# Side-chain preferences of a minibinder against gamma-glutamyl-gamma-aminobutyrate hydrolase

The surface covered by the binder ran along the C-terminal helix of an alphaproteobacterial gamma-glutamyl-gamma-aminobutyrate hydrolase, taking in two neighbouring helix-and-loop segments and the N-terminus. The binder had 67 residues. All structures and outcomes were computed, with binding judged from models of the complex and never measured.

Target sequence: MSKLPLLGVICNRRDHDGGTGQSVNHTYLDAIATWMNVQPVLIPAHRAFTDTQSAGNLLSALDGLLMTGNRSNVHPDNYGGTQTPEHPPFDTSRDAVSLELIELALTRNMPTLAICRGLQELNVACGGSLTAGLSTQENRLDHRTLEADDHDSVYRARHMVTFVKDGWWHKLIARAQAQVNSLHNQAIDRLADGLVADAHAEDGTIEAVYKPDHSFCVGVQWHPEYQTGENHLSAPLFEAFNTALWQASAEK

Starting binder: MSDETVDKLLEVLFGFVKEIRKRVPIKAFEKLEFEEDTVLARAEFKSGSTAFIYAYVDGRVEIEVRR

The predicted pose of the binder on its target:
Amino acid sequence: MSKLPLLGVICNRRDHDGGTGQSVNHTYLDAIATWMNVQPVLIPAHRAFTDTQSAGNLLSALDGLLMTGNRSNVHPDNYGGTQTPEHPPFDTSRDAVSLELIELALTRNMPTLAICRGLQELNVACGGSLTAGLSTQENRLDHRTLEADDHDSVYRARHMVTFVKDGWWHKLIARAQAQVNSLHNQAIDRLADGLVADAHAEDGTIEAVYKPDHSFCVGVQWHPEYQTGENHLSAPLFEAFNTALWQASAEK
Amino acid sequence: MSDETVDKLLEVLFGFVKEIRKRVPIKAFEKLEFEEDTVLARAEFKSGSTAFIYAYVDGRVEIEVRR
């Protein structure tokens, strides 16, 4: 009996009682368990494990890569930007690990799904840039949410995205538009060469990208892992990622 | 086809797929094909079996299993 494909899922640094750890939000694991037949393997986002040989050895054991979201922002030094008051908080260990893994994974044509912060890391790893200022809107929402609403209100669908005709999303589900949740601190400023914009918000913000020369390289700015049964984009996305992982596993 | 109809078809299809996946690993899902009131998916299972899954806007699912 063939083994399940191995999916690397990058962690975030997380402070909790009694120390600091590396964690993946259950929403990602629940999405994988519900819509995919693969084995997740958590990847520590610790700077000690970022050298090219170690990262290369790790990726040789995996069939694909899931770049998770987080509230921390990519440090502007990674794209030649100038730090502003809107850029913190950072996780420079996550930056170092994620950018190295993405670069190596893309060189190897490994299936890669990049969500929220992961989309931003994908763009930066490919040579693009980010802009800040969106985290201030998150603080306004978080303030009202903490006073009046539960955790789930932070993820409510916030805006329409329009899919590029005959792009990756449009070919997947034959839809021109959809409502998505809109919780992110930064956005793509300059899209990297080799990435193609696949969805836009009404203000022109790039909300999805793909790399057409790869078997599966897809990034989204929203959180498809959150409440995957309560929208119509998440299941097709994770199923397409599952297909890519099985194909990559079979080709080894 | 309206976005509302697409949403309903995806709900019916993936509601069914979610339950199958608990029993039998699915390796592949080919491009979804939408027509009027129907979506078709071709699924390949870990076992090597394939199936054509038809989901309808009225909530019905039909499956044609092949070997």

The binder's first helix extended from the target's Arg175 to its Trp35, while the following loop and strand lay against the target's Asn37 and C-terminal helix. Each variant was made from, and compared with, the best design so far, termed the incumbent.

## 1. Lysine in place of Leu32

Leu32, on the binder's first strand, only grazed the target's Leu172. With lysine there, the variant ranked far worse than the starting design. No reliable binding pose emerged, possibly because the leucine supported the binder's own fold in a way that a charged residue could not.

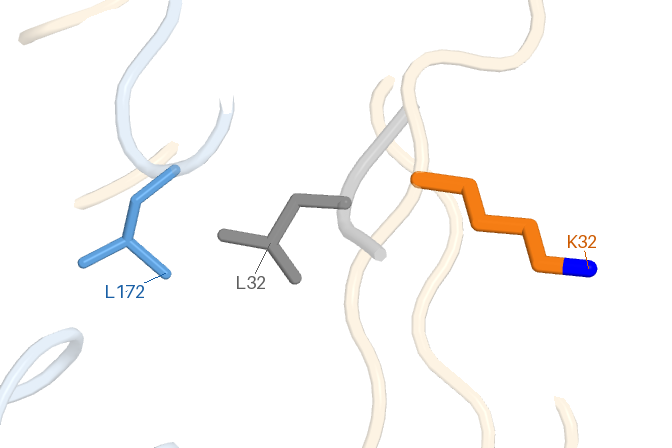
Lysine (orange) in place of the binder's Leu32 (gray), with the target's Leu172 (blue). Dashes in these pictures mark polar contacts in a single prediction; the discussion ignores those that don't recur across predictions.

## 2. Valine in place of Ala28

Valine replaced Ala28, a binder strand residue resting on the target's Thr243. The predicted effect was negative. Valine still met Thr243, but the binder's Arg21 and Ile26 lost their hydrogen bonds to target Asn37, and binder Lys46 lost its bond to target Ser2. The branched side chain may have nudged the surfaces apart.

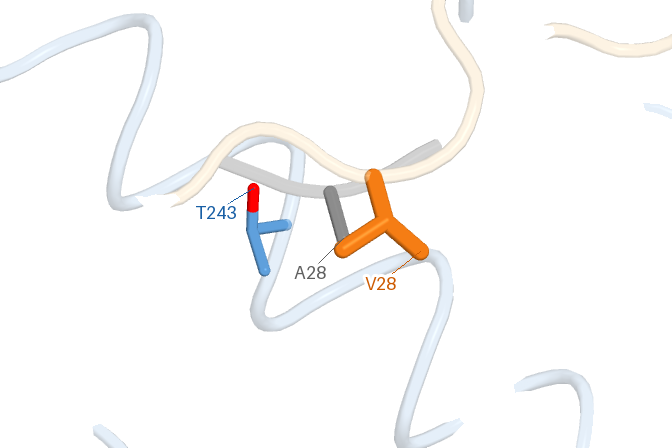
Valine in place of Ala28, beside the target's Thr243.

## 3. Histidine in place of Phe14

In the binder's first helix, Phe14 lay against the target's Trp35, Ala235, Pro236 and Glu239. The histidine variant scored below the incumbent. Histidine kept these neighbours and hydrogen-bonded to Glu239, and binder Lys31 gained a bond to the backbone of target Leu172. However, binder Arg21 lost its salt bridge to Glu239, and binder Phe34 left target Ile173. Histidine may have competed with the arginine for the glutamate.

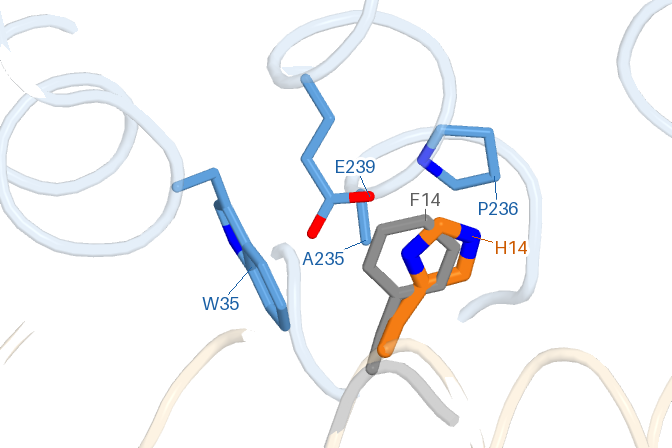
Histidine in place of Phe14, among the target's Trp35, Ala235, Pro236 and Glu239.

## 4. Glutamate in place of Asp7

Asp7, in the same helix, formed a salt bridge with the target's Arg175 and touched its His232. Glutamate scored far below the incumbent, and the binder could not be placed with confidence. Since the charge was unchanged, side-chain length probably mattered.

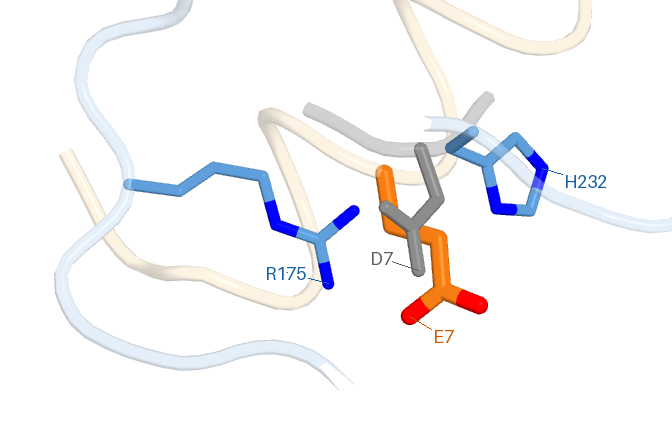
Glutamate in place of Asp7, with the target's Arg175 and His232.

## 5. Lysine in place of Arg21

The binder's helical Arg21 lay across target Trp35, Met36 and Asn37, hydrogen-bonded to Asn37 and the Trp35 backbone, and paired with target Glu239. Lysine had a strongly negative predicted effect. It retained the backbone bond and salt bridge but lost the packing and the Asn37 bond, suggesting that arginine's broad guanidinium group served more partners than an amine could.

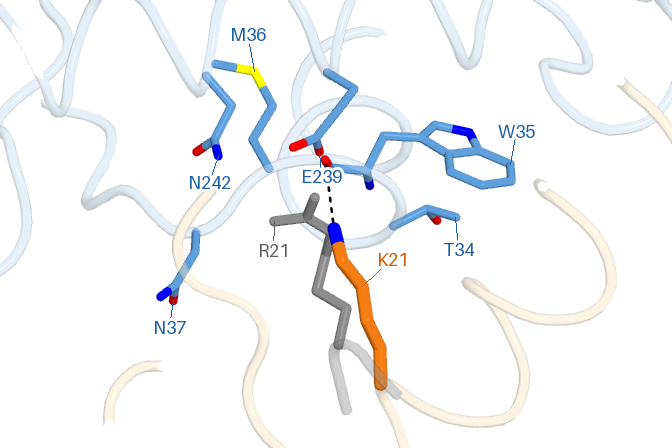
Lysine in place of Arg21, with target residues including Trp35, Asn37 and Glu239.

## 6. Mutations at positions 3, 7, 10 and 29

This variant put serine in place of Asp3, methionine in place of Asp7, valine in place of Leu10 and alanine in place of Phe29. Both aspartates had paired with target Arg175, Leu10 had covered target Ile173, His232 and Pro236, and Phe29 had met target Glu239 and Thr243. The combination ranked far worse and gave no dependable pose. Lost charge pairing and hydrophobic bulk were both plausible causes, but no single mutation could be blamed.

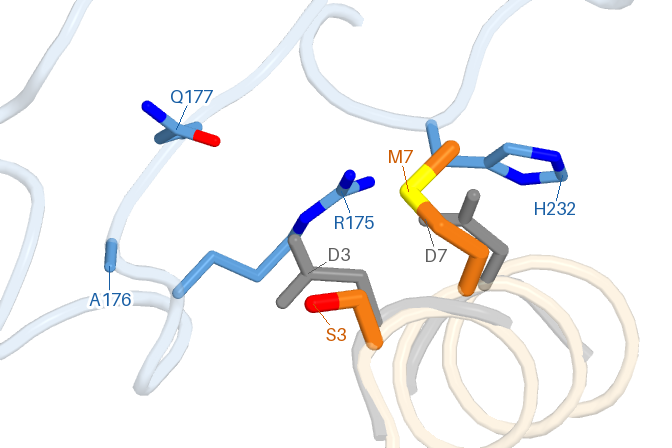
Serine and methionine in place of Asp3 and Asp7, overlaid on the incumbent's pose near the target's Arg175 and His232.

## 7. Tyrosine in place of Lys46

From a binder loop, Lys46 touched the target's Met1 and Trp246 and hydrogen-bonded to its Ser2 backbone. Tyrosine scored far below the incumbent. It preserved the packing but not the bond, while binder Pro25 left target Asn37 and binder Ile26 lost its backbone bond to target Asn242. The rigid ring may have displaced that neighbouring loop.

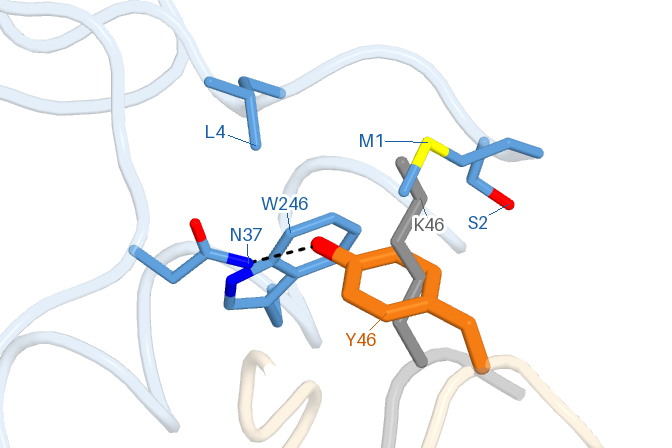
Tyrosine in place of Lys46, near the target's Met1, Ser2 and Trp246.

## 8. Mutations at positions 7, 21, 25 and 32

The binder received leucine in place of Asp7, histidine in place of Arg21, asparagine in place of Pro25 and tryptophan in place of Leu32. Asp7 and Arg21 had formed salt bridges with target Arg175 and Glu239, Pro25 had rested on target Asn37, and Leu32 had brushed target Leu172. The predicted effect was strongly negative, with no credible complex. Removing the salt bridges may have contributed, although the mutations could not be separated.

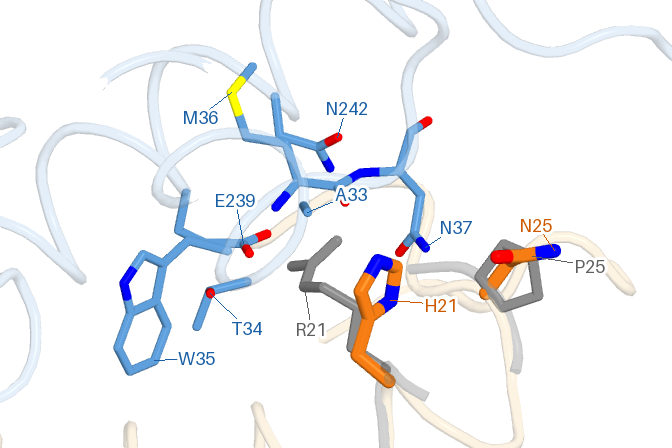
Histidine and asparagine in place of Arg21 and Pro25, overlaid on the incumbent's pose near the target's Trp35, Asn37 and Glu239.

## 9. Tyrosine in place of Lys31

Lys31, on the binder's first strand, made marginal contact with the target's Lys171. The tyrosine variant ranked worse. Its ring settled on target Leu172, but binder Arg21 and Ile26 lost their hydrogen bonds to target Asn37, a loss that the added packing apparently did not repay.

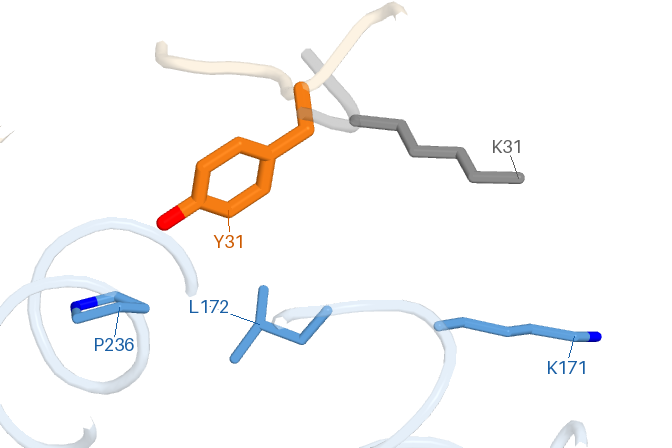
Tyrosine in place of Lys31, with the target's Lys171, Leu172 and Pro236.

## 10. Isoleucine in place of Pro25

Pro25 sat in the loop after the binder's first helix, against the target's Asn37. Isoleucine scored above the starting design, and this variant became the incumbent. The new side chain kept Asn37 and reached target Trp246, which binder Lys46 ceased to touch. Hydrophobic contact with the indole ring probably explained the gain.

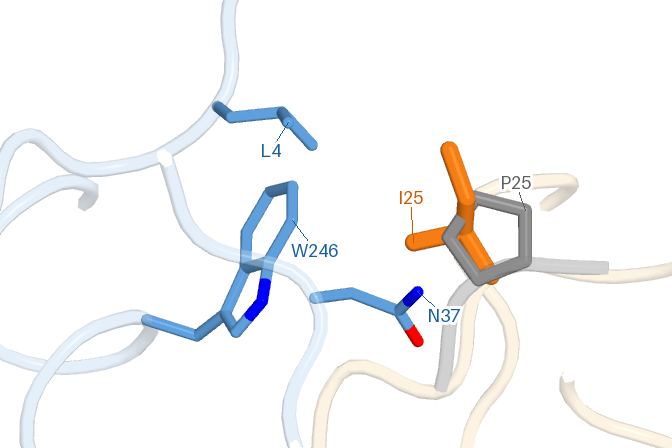
Isoleucine in place of Pro25, with the target's Leu4, Asn37 and Trp246.

## 11. Methionine in place of Phe29

On the binder's first strand, Phe29 leaned on target Glu239 and hydrogen-bonded through its backbone to target Thr243. The predicted effect of methionine was positive, and it was carried forward alongside Ile25. The contacts were unchanged and did not explain the gain, although a flexible side chain may have fitted more easily.

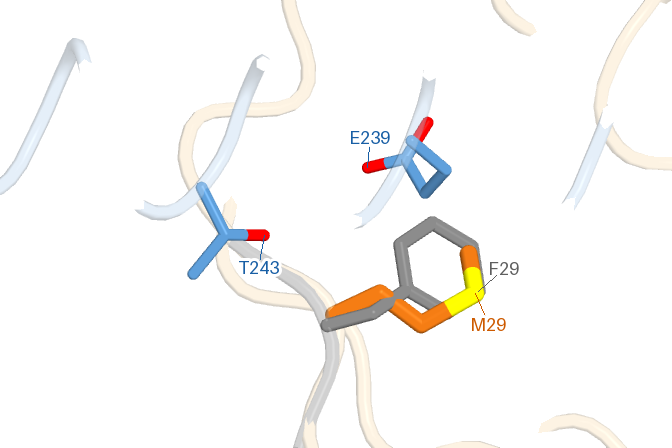
Methionine in place of Phe29, beside the target's Glu239 and Thr243.

## 12. Leucine in place of Arg21

Leucine replaced the binder arginine that linked the target's Trp35, Asn37 and Glu239. The variant ranked far worse than the incumbent and yielded no trustworthy pose. Leucine's side chain could form neither hydrogen bonds nor a salt bridge, and together with the lysine result this suggested that arginine's whole network mattered.

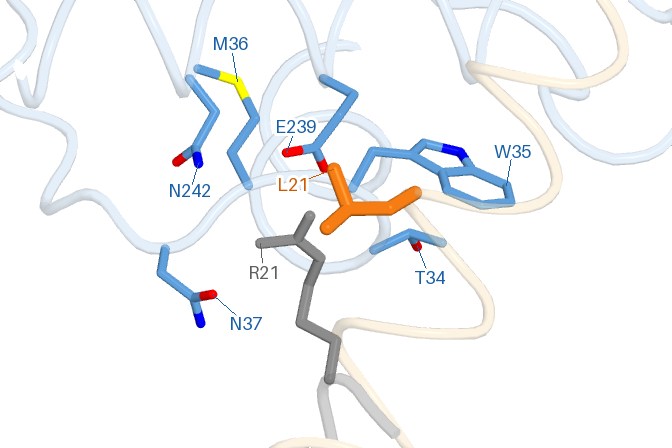
Leucine in place of Arg21, overlaid on the incumbent's pose near the target's Trp35, Asn37 and Glu239.

## 13. Glutamate in place of Met29

The binder's Met29 lay against target Glu239, with its backbone bonded to target Thr243. With glutamate there, the design scored far below the incumbent, and its position on the target became uncertain. Repulsion from Glu239, which neither phenylalanine nor methionine would have suffered, was a likely cause.

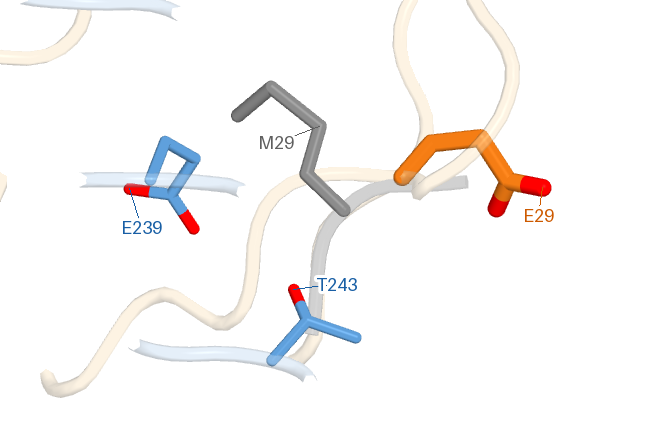
Glutamate in place of Met29, overlaid on the incumbent's pose beside the target's Glu239 and Thr243.

## 14. Methionine in place of Asp3

Near the start of the binder's first helix, Asp3 touched the target's Arg175 and formed a salt bridge with it. Methionine had a negative predicted effect. It contacted target Gln177 instead, which was probably a poor exchange for an acidic group near the arginine.

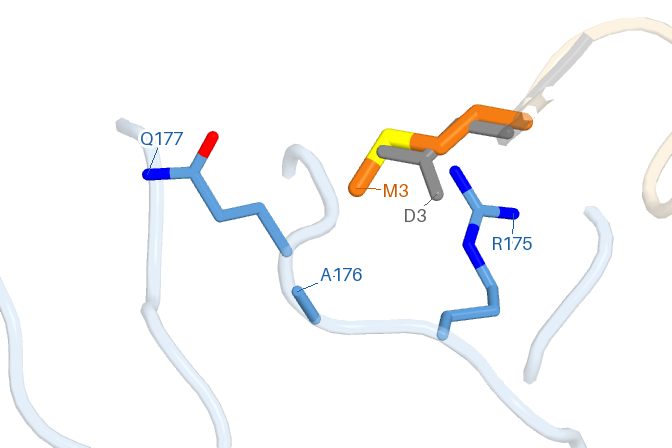
Methionine in place of Asp3, with the target's Arg175, Ala176 and Gln177.

## 15. Mutations at positions 27, 31, 35 and 54

The binder's strands received threonine in place of Lys27, isoleucine in place of Lys31, glycine in place of Glu35 and arginine in place of Tyr54. Lys27 had rested on target Trp246 and Lys31 had skimmed target Lys171, while the others had no persistent target contact. The variant ranked better and became the incumbent. Thr27 stayed on Trp246, Ile31 grazed target Leu172, and Gly35 and Arg54 found no lasting target partner. These contacts neither explained the gain nor singled out a mutation.

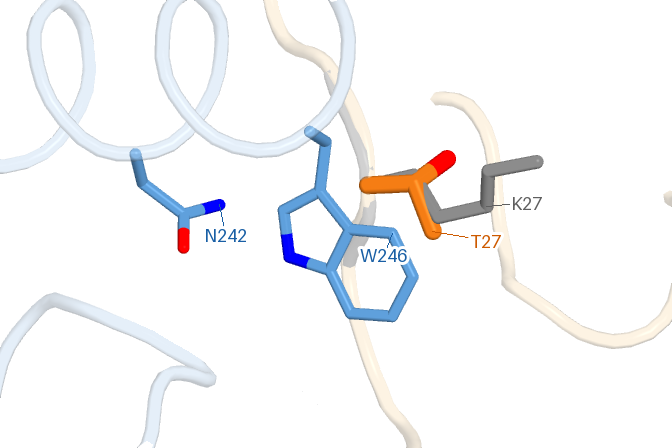
Threonine in place of Lys27, with the target's Asn242 and Trp246.

## The best design and the preferences of the target

The last incumbent was the best overall, carrying Ile25, Thr27, Met29, Ile31, Gly35 and Arg54. It ranked far better than the starting design, and its interface was predicted with confidence.

Final binder: MSDETVDKLLEVLFGFVKEIRKRVIITAMEILEFGEDTVLARAEFKSGSTAFIRAYVDGRVEIEVRR

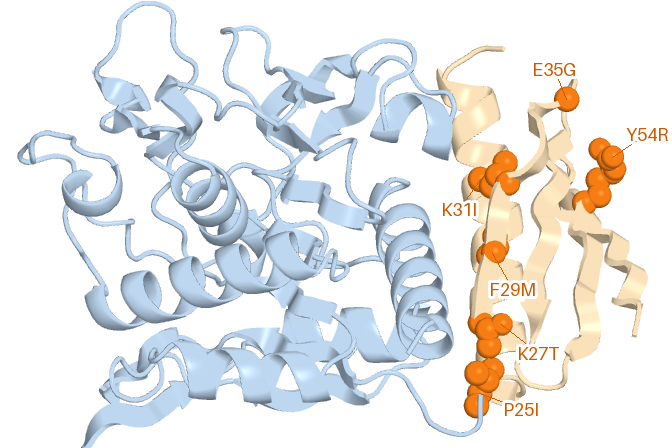
The final complex, with the target pale blue, the binder pale orange and side chains that differ from the start as orange spheres.

On the binder's first helix, the predictions favored aspartates at positions 3 and 7 beside target Arg175, phenylalanine at 14 against target Trp35 and Pro236, and arginine at 21 joining target Trp35, Asn37 and Glu239. The binder's Leu10 and Phe34 provided hydrophobic cover for target Ile173, although neither was varied alone.

Beyond the helix, they favored isoleucine at 25 reaching target Trp246, a small residue at 28, uncharged and flexible methionine at 29, and lysine at 46 bonding to the backbone of target Ser2. Every accepted variant preserved the backbone hydrogen bonds from binder position 26 to target Asn37 and Asn242, and from position 29 to target Thr243.

The predictions disfavored an acid at 29 beside target Glu239, lysine at 32, and new contacts gained at the expense of the polar network around target Asn37 and Glu239. At binder positions 7 and 21, even replacements of the same charge ranked far worse.